# Shaping a minibinder for an Arc family DNA-binding protein

Our target is an Arc family DNA-binding protein from Burkholderiaceae.

Target sequence: MANQDDFIKTALRLPRGLHGAIRDAAHGGGKSMNAEIIGRLQDSLRTEEVGSVLEQLKSREAELLDANRLQLEVMRGLVARADATLRAAGEALSKGAHDEANSRLLHEIAVLRDMVKATSPSKA

Starting binder: MDDKEELKRKAEELLEFFDEVEEILSDGKVSPLDIVGIALDIYQLVVRLYFVVMRARRFRRRRRRRRR

Every structure and binding effect we discuss is a computational prediction, with nothing measured.

## 1. V46L

We begin with binder V46, which rests against target L78, V79 and A82. We swap it for leucine. Predicted outcome: a large loss of affinity.

No reliable pose emerges. Leucine is just as greasy but reaches farther, so I suspect a poor fit. The starting design remains our running best, which I'll call the parent.

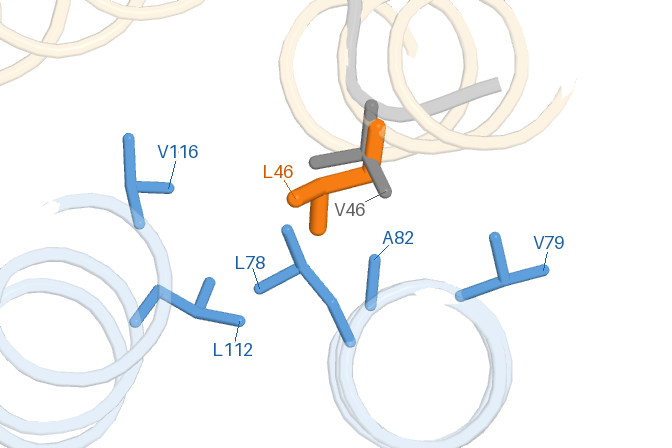
V46L laid onto the parent's pose near target L78, V79 and A82, with the old side chain gray, the new one orange and target residues blue. Only one of the repeated predictions is pictured each time, with dashes for its possible hydrogen bonds; a bond that most other predictions lack is treated as absent in the text.

## 2. E22D + Y50R

Binder E22 touches target L106 and forms a salt bridge with R113, while binder Y50 lies on target M75 and V79. With both swaps present, the modelled hold loosens sharply.

The pose is uncertain. Aspartate may be too short for the bridge, or arginine may be repelled by nearby target R76. We can't separate the two.

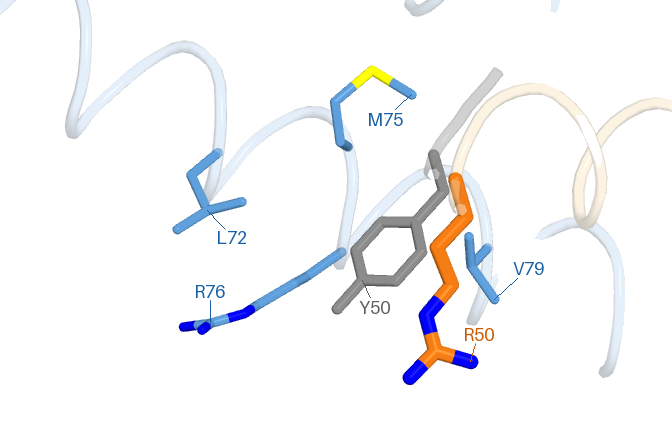
Y50R laid onto the parent's pose near target M75, R76 and V79.

## 3. A39V

Binder A39 sits against target L86. Between parent and variant, the better predicted binder is the parent, by far.

Valine keeps L86 and even reaches target L105, so the contacts don't explain the loss. Perhaps its branched side chain crowds a tight space or suits the helix less well.

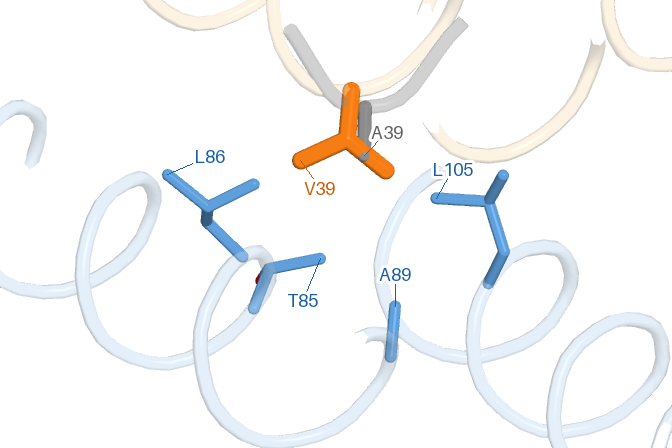
A39V with target L86 and L105.

## 4. I38T + Y50M

Binder I38 meets target L105, and Y50 covers target M75 and V79. Predicted outcome for this pair: a loss of affinity.

Both new residues keep those partners, though binder V46 loses target A82. Polar threonine may be a poorer neighbor for leucine, but either swap could be responsible.

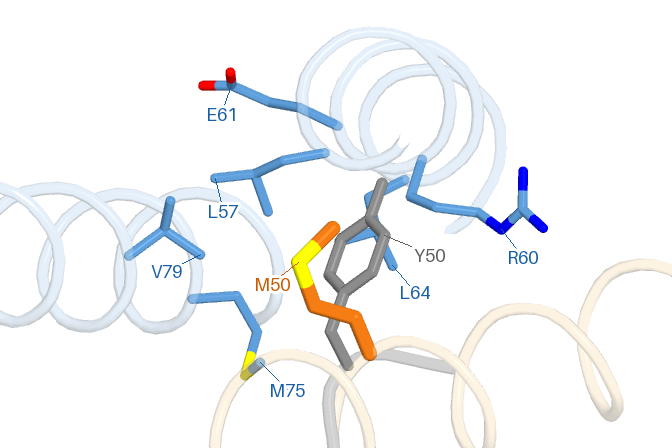
Y50M near target M75 and V79, with the old binder laid onto the new pose.

## 5. L15F + E22Y + L40Y

Binder L15 touches target R113, V116 and K117, E22 touches L106 and bridges to R113, and L40 touches L86. Given these three aromatics, the computed grip weakens greatly.

The binder docks differently: F15 lands on target G77, L78 and R81, Y22 on A84 and A88, and Y40 only grazes L112. Added bulk and the lost bridge may both disfavor the original pose.

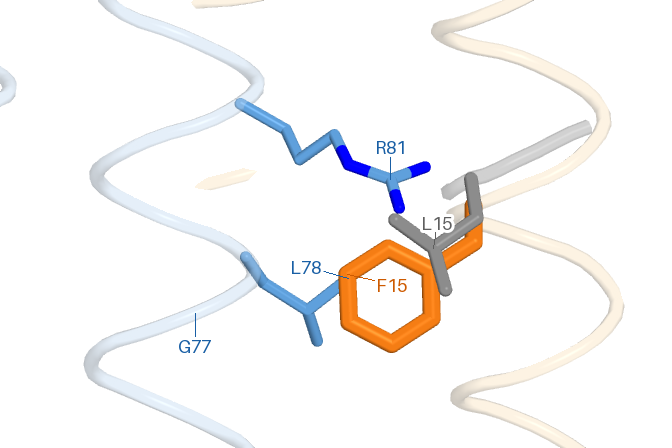
L15F near target G77, L78 and R81, with the old binder laid onto the new pose.

## 6. A11K

Binder A11 just brushes target V116, T119 and S120. Which is predicted to bind better, parent or variant? Neither.

Lysine settles against V116, apparently for little benefit. We keep the parent.

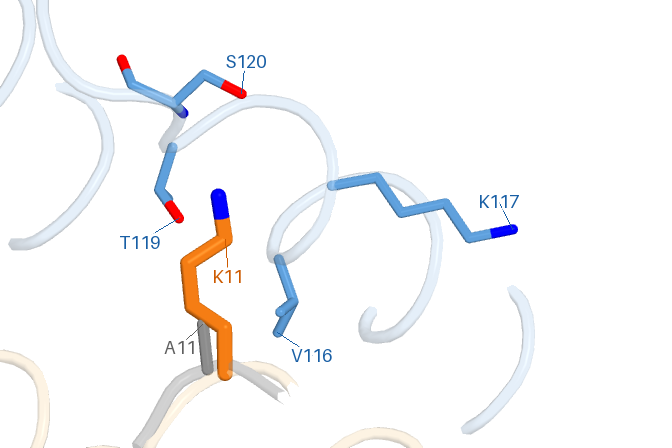
A11K with target V116, T119 and S120.

## 7. R9A

Binder R9 has no lasting contact with the target, and we trim it to alanine. Predicted outcome: essentially no change in affinity.

Alanine finds no partner either, as we'd expect away from the interface. The parent stays.

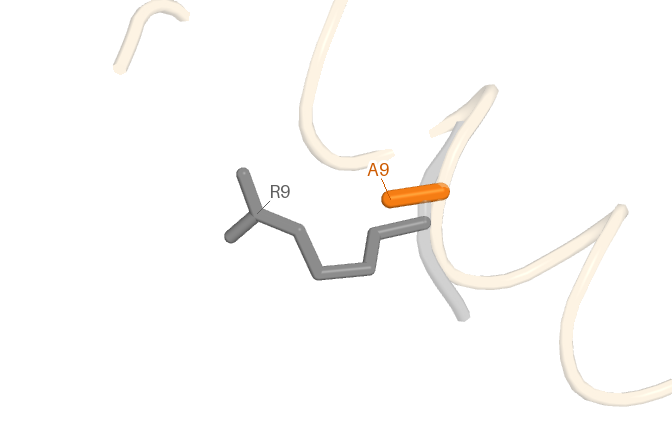
R9A, with no target residue close enough to draw.

## 8. V36M + R57Y

Binder V36 touches target L93, and binder R57 touches target L72. With these swaps in place, the modelled hold tightens.

M36 spans target A89, G90 and L93, while Y57 lies across N68, R69 and L72. Binder V53 also picks up L72. Both new side chains plausibly bury more surface, though we can't divide the credit. This becomes the parent.

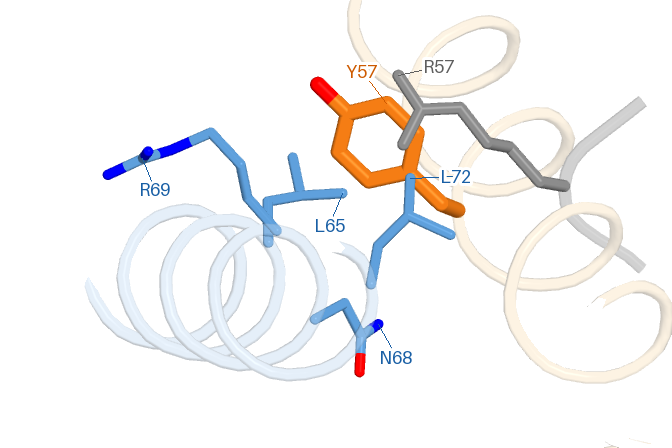
R57Y with target N68, R69 and L72.

## 9. F18A + V53I + R64T

Binder F18 nestles among target I109, L112 and R113, V53 meets Q71, L72 and M75, and R64 meets L65. Of the two designs, the parent is predicted to bind far better.

The variant has no dependable pose. Removing the ring could leave a hydrophobic gap, but this step doesn't isolate that swap.

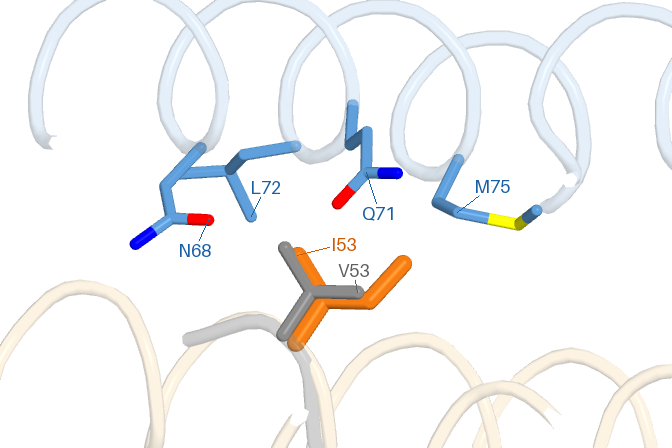
V53I with target Q71, L72 and M75.

## 10. I35L + L40F + V46D

Binder I35 contacts target L93 and N102, L40 contacts L86, and V46 contacts L78, V79 and A82. Predicted outcome for the trio: a steep loss of affinity.

We get no trustworthy pose. Burying aspartate among nonpolar residues is my main suspect, although the other swaps may contribute.

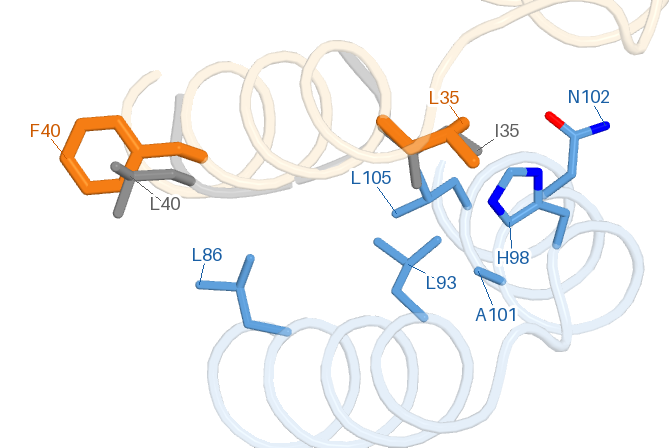
I35L + L40F with target L86, L93 and N102.

## 11. F18D + A39I + R64E

Binder F18 lies on target I109, L112 and R113, A39 on L86, and R64 on L65. Provided all three swaps are present, the computed hold loosens dramatically.

The placement is unresolved. A charge replaces a hydrophobic ring, and position 39 again grows beyond alanine. Either could plausibly disrupt the packing.

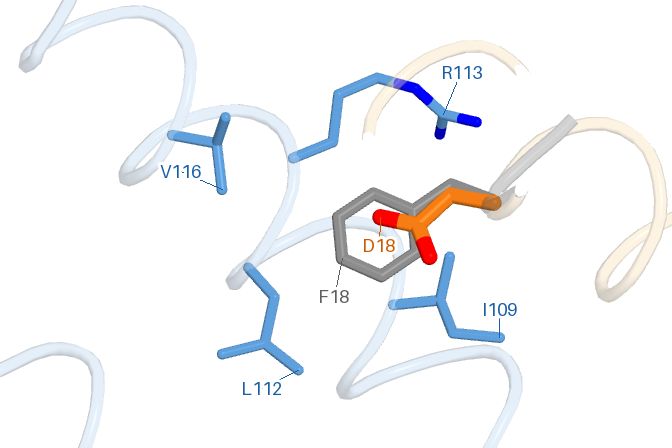
F18D laid onto the parent's pose near target I109, L112 and R113.

## 12. E22W + V46I

Binder E22 touches target L106 and I109 and bridges to R113, while V46 occupies the L78, V79 and A82 patch. Here the better predicted binder is the parent.

W22 keeps the packing but gives up the salt bridge. I46 keeps its partners and adds target L112. The missing charge pair, crowding at 46, or both may outweigh that addition.

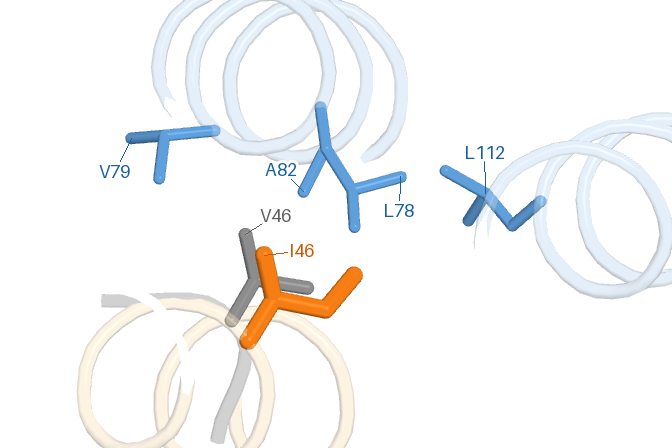
V46I with target L78, V79, A82 and L112.

## 13. V47Q + L49K

Binder V47 skims target V79, and L49 leans on target M75. Predicted outcome for these swaps: a large loss of affinity.

No convincing pose appears. Both put polar groups beside greasy target residues, which probably cannot repay the cost of shedding water.

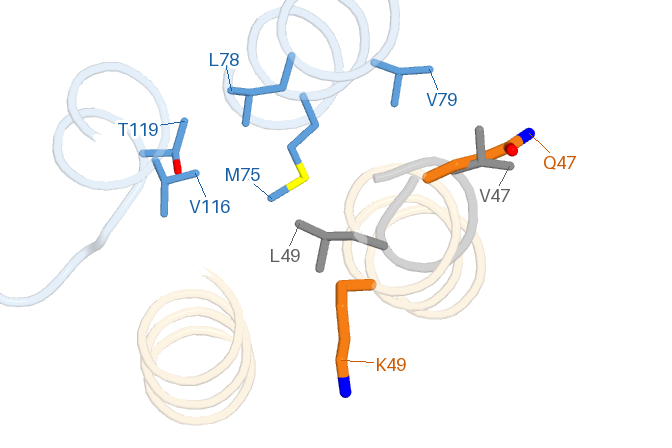
V47Q + L49K with target M75, L78 and V79.

## 14. A39L + V46G + R60L

Binder A39 faces target L86, V46 faces L78, V79 and A82, and R60 hydrogen-bonds to N68. With this combination, the modelled grip slackens severely.

The pose is too uncertain to read. Leucine may overfill position 39, glycine may leave a hole and soften the helix, and L60 cannot make arginine's hydrogen bond.

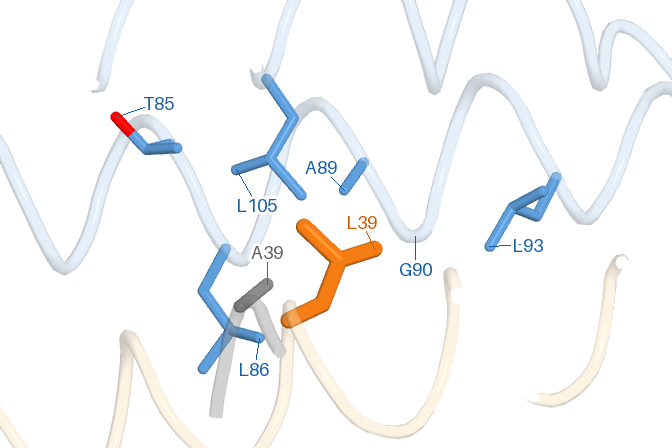
A39L laid onto the parent's pose near target L86, A89 and L105.

## 15. Y50E

Binder Y50 now touches target L72, M75, R76 and V79. Of parent and variant, the better predicted binder is the variant.

Glutamate still lies along M75, R76 and V79, and adds a salt bridge to R76. Elsewhere, binder Y57 gains target L65 and binder R60 gains target L64. Charge pairing is the likely reason, and neither arginine nor methionine could offer it. We carry this swap forward.

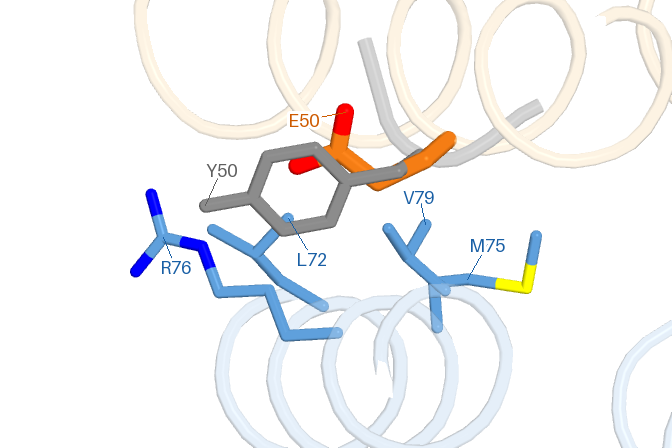
Y50E with target M75, R76 and V79.

## 16. A11K + P32G + R64Y

Binder A11 grazes target V116 and S120, P32 rests on L93 and H98, and R64 hardly reaches L65. Predicted outcome for the three together: a gain of affinity.

K11 touches target V116 and T119, hydrogen-bonding to T119's side chain and backbone. Y64 spreads over target E61, A62 and L65, while G32 keeps only faint contact. Binder V30 gains a backbone hydrogen bond to target H98, binder I35 gains H98, and binder R61 gains target L65, though binder L14 loses V116.

A11K alone was neutral on an earlier parent, so the benefit may come from the other swaps or the combination. All three go forward.

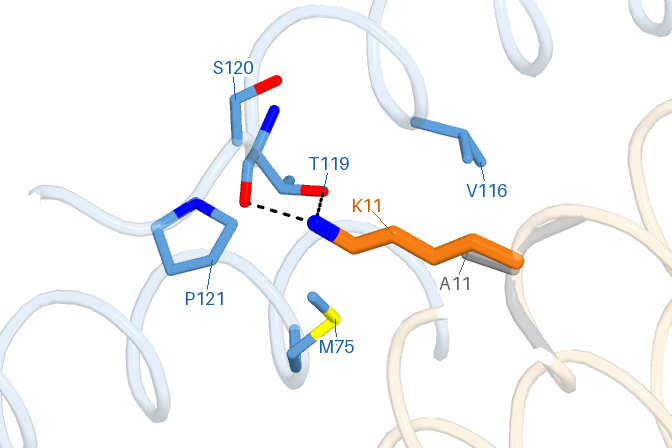
A11K with target V116, T119 and S120.

## 17. E12Q + V30A

Binder E12 has no regular partner, and V30, in the loop, makes a backbone hydrogen bond to target H98. With both swaps present, the predicted hold stays about the same.

Q12 remains unengaged, and A30 keeps the bond, presumably because it depends on the backbone. We retain the parent.

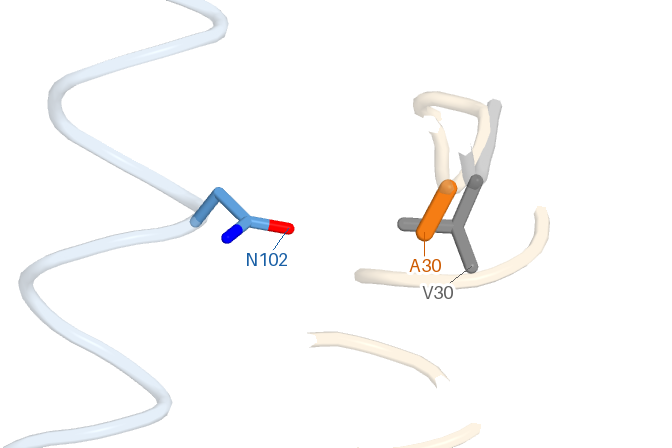
V30A with target N102.

## What this target wants

Our best design comes from step 16 and carries A11K + P32G + V36M + Y50E + R57Y + R64Y. It is predicted to bind far better than the start, with a confidently modelled interface.

Final binder: MDDKEELKRKKEELLEFFDEVEEILSDGKVSGLDIMGIALDIYQLVVRLEFVVMRAYRFRRRRYRRRR

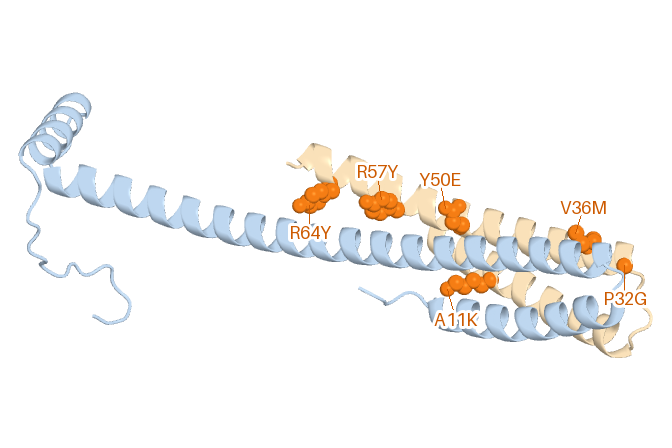
The final complex, with the target pale blue, the binder pale orange and the side chains changed from the start as orange spheres.

The predictions favor a closely fitted hydrophobic core. On the binder's first helix, L15, F18 and L25 cover the target from N102 to K117. On the second, I35, I38, I42 and L49 supply more nonpolar surface. Single swaps make the clearest case for keeping alanine at 39, against target L86, and valine at 46, against target L78, V79 and A82.

Around that core, they favor acids facing the target's arginines: binder D19 and E22 at R113, and E50 at R76. Toward the ends of the second helix, larger side chains look welcome, with M36 near target L93, Y57 near L72 and Y64 near L65, although each arrived with other swaps.

They disfavor added bulk at 39 and 46 and, judging from combined swaps, removing the F18 ring, losing the E22 salt bridge or putting polar groups against the hydrophobic patches.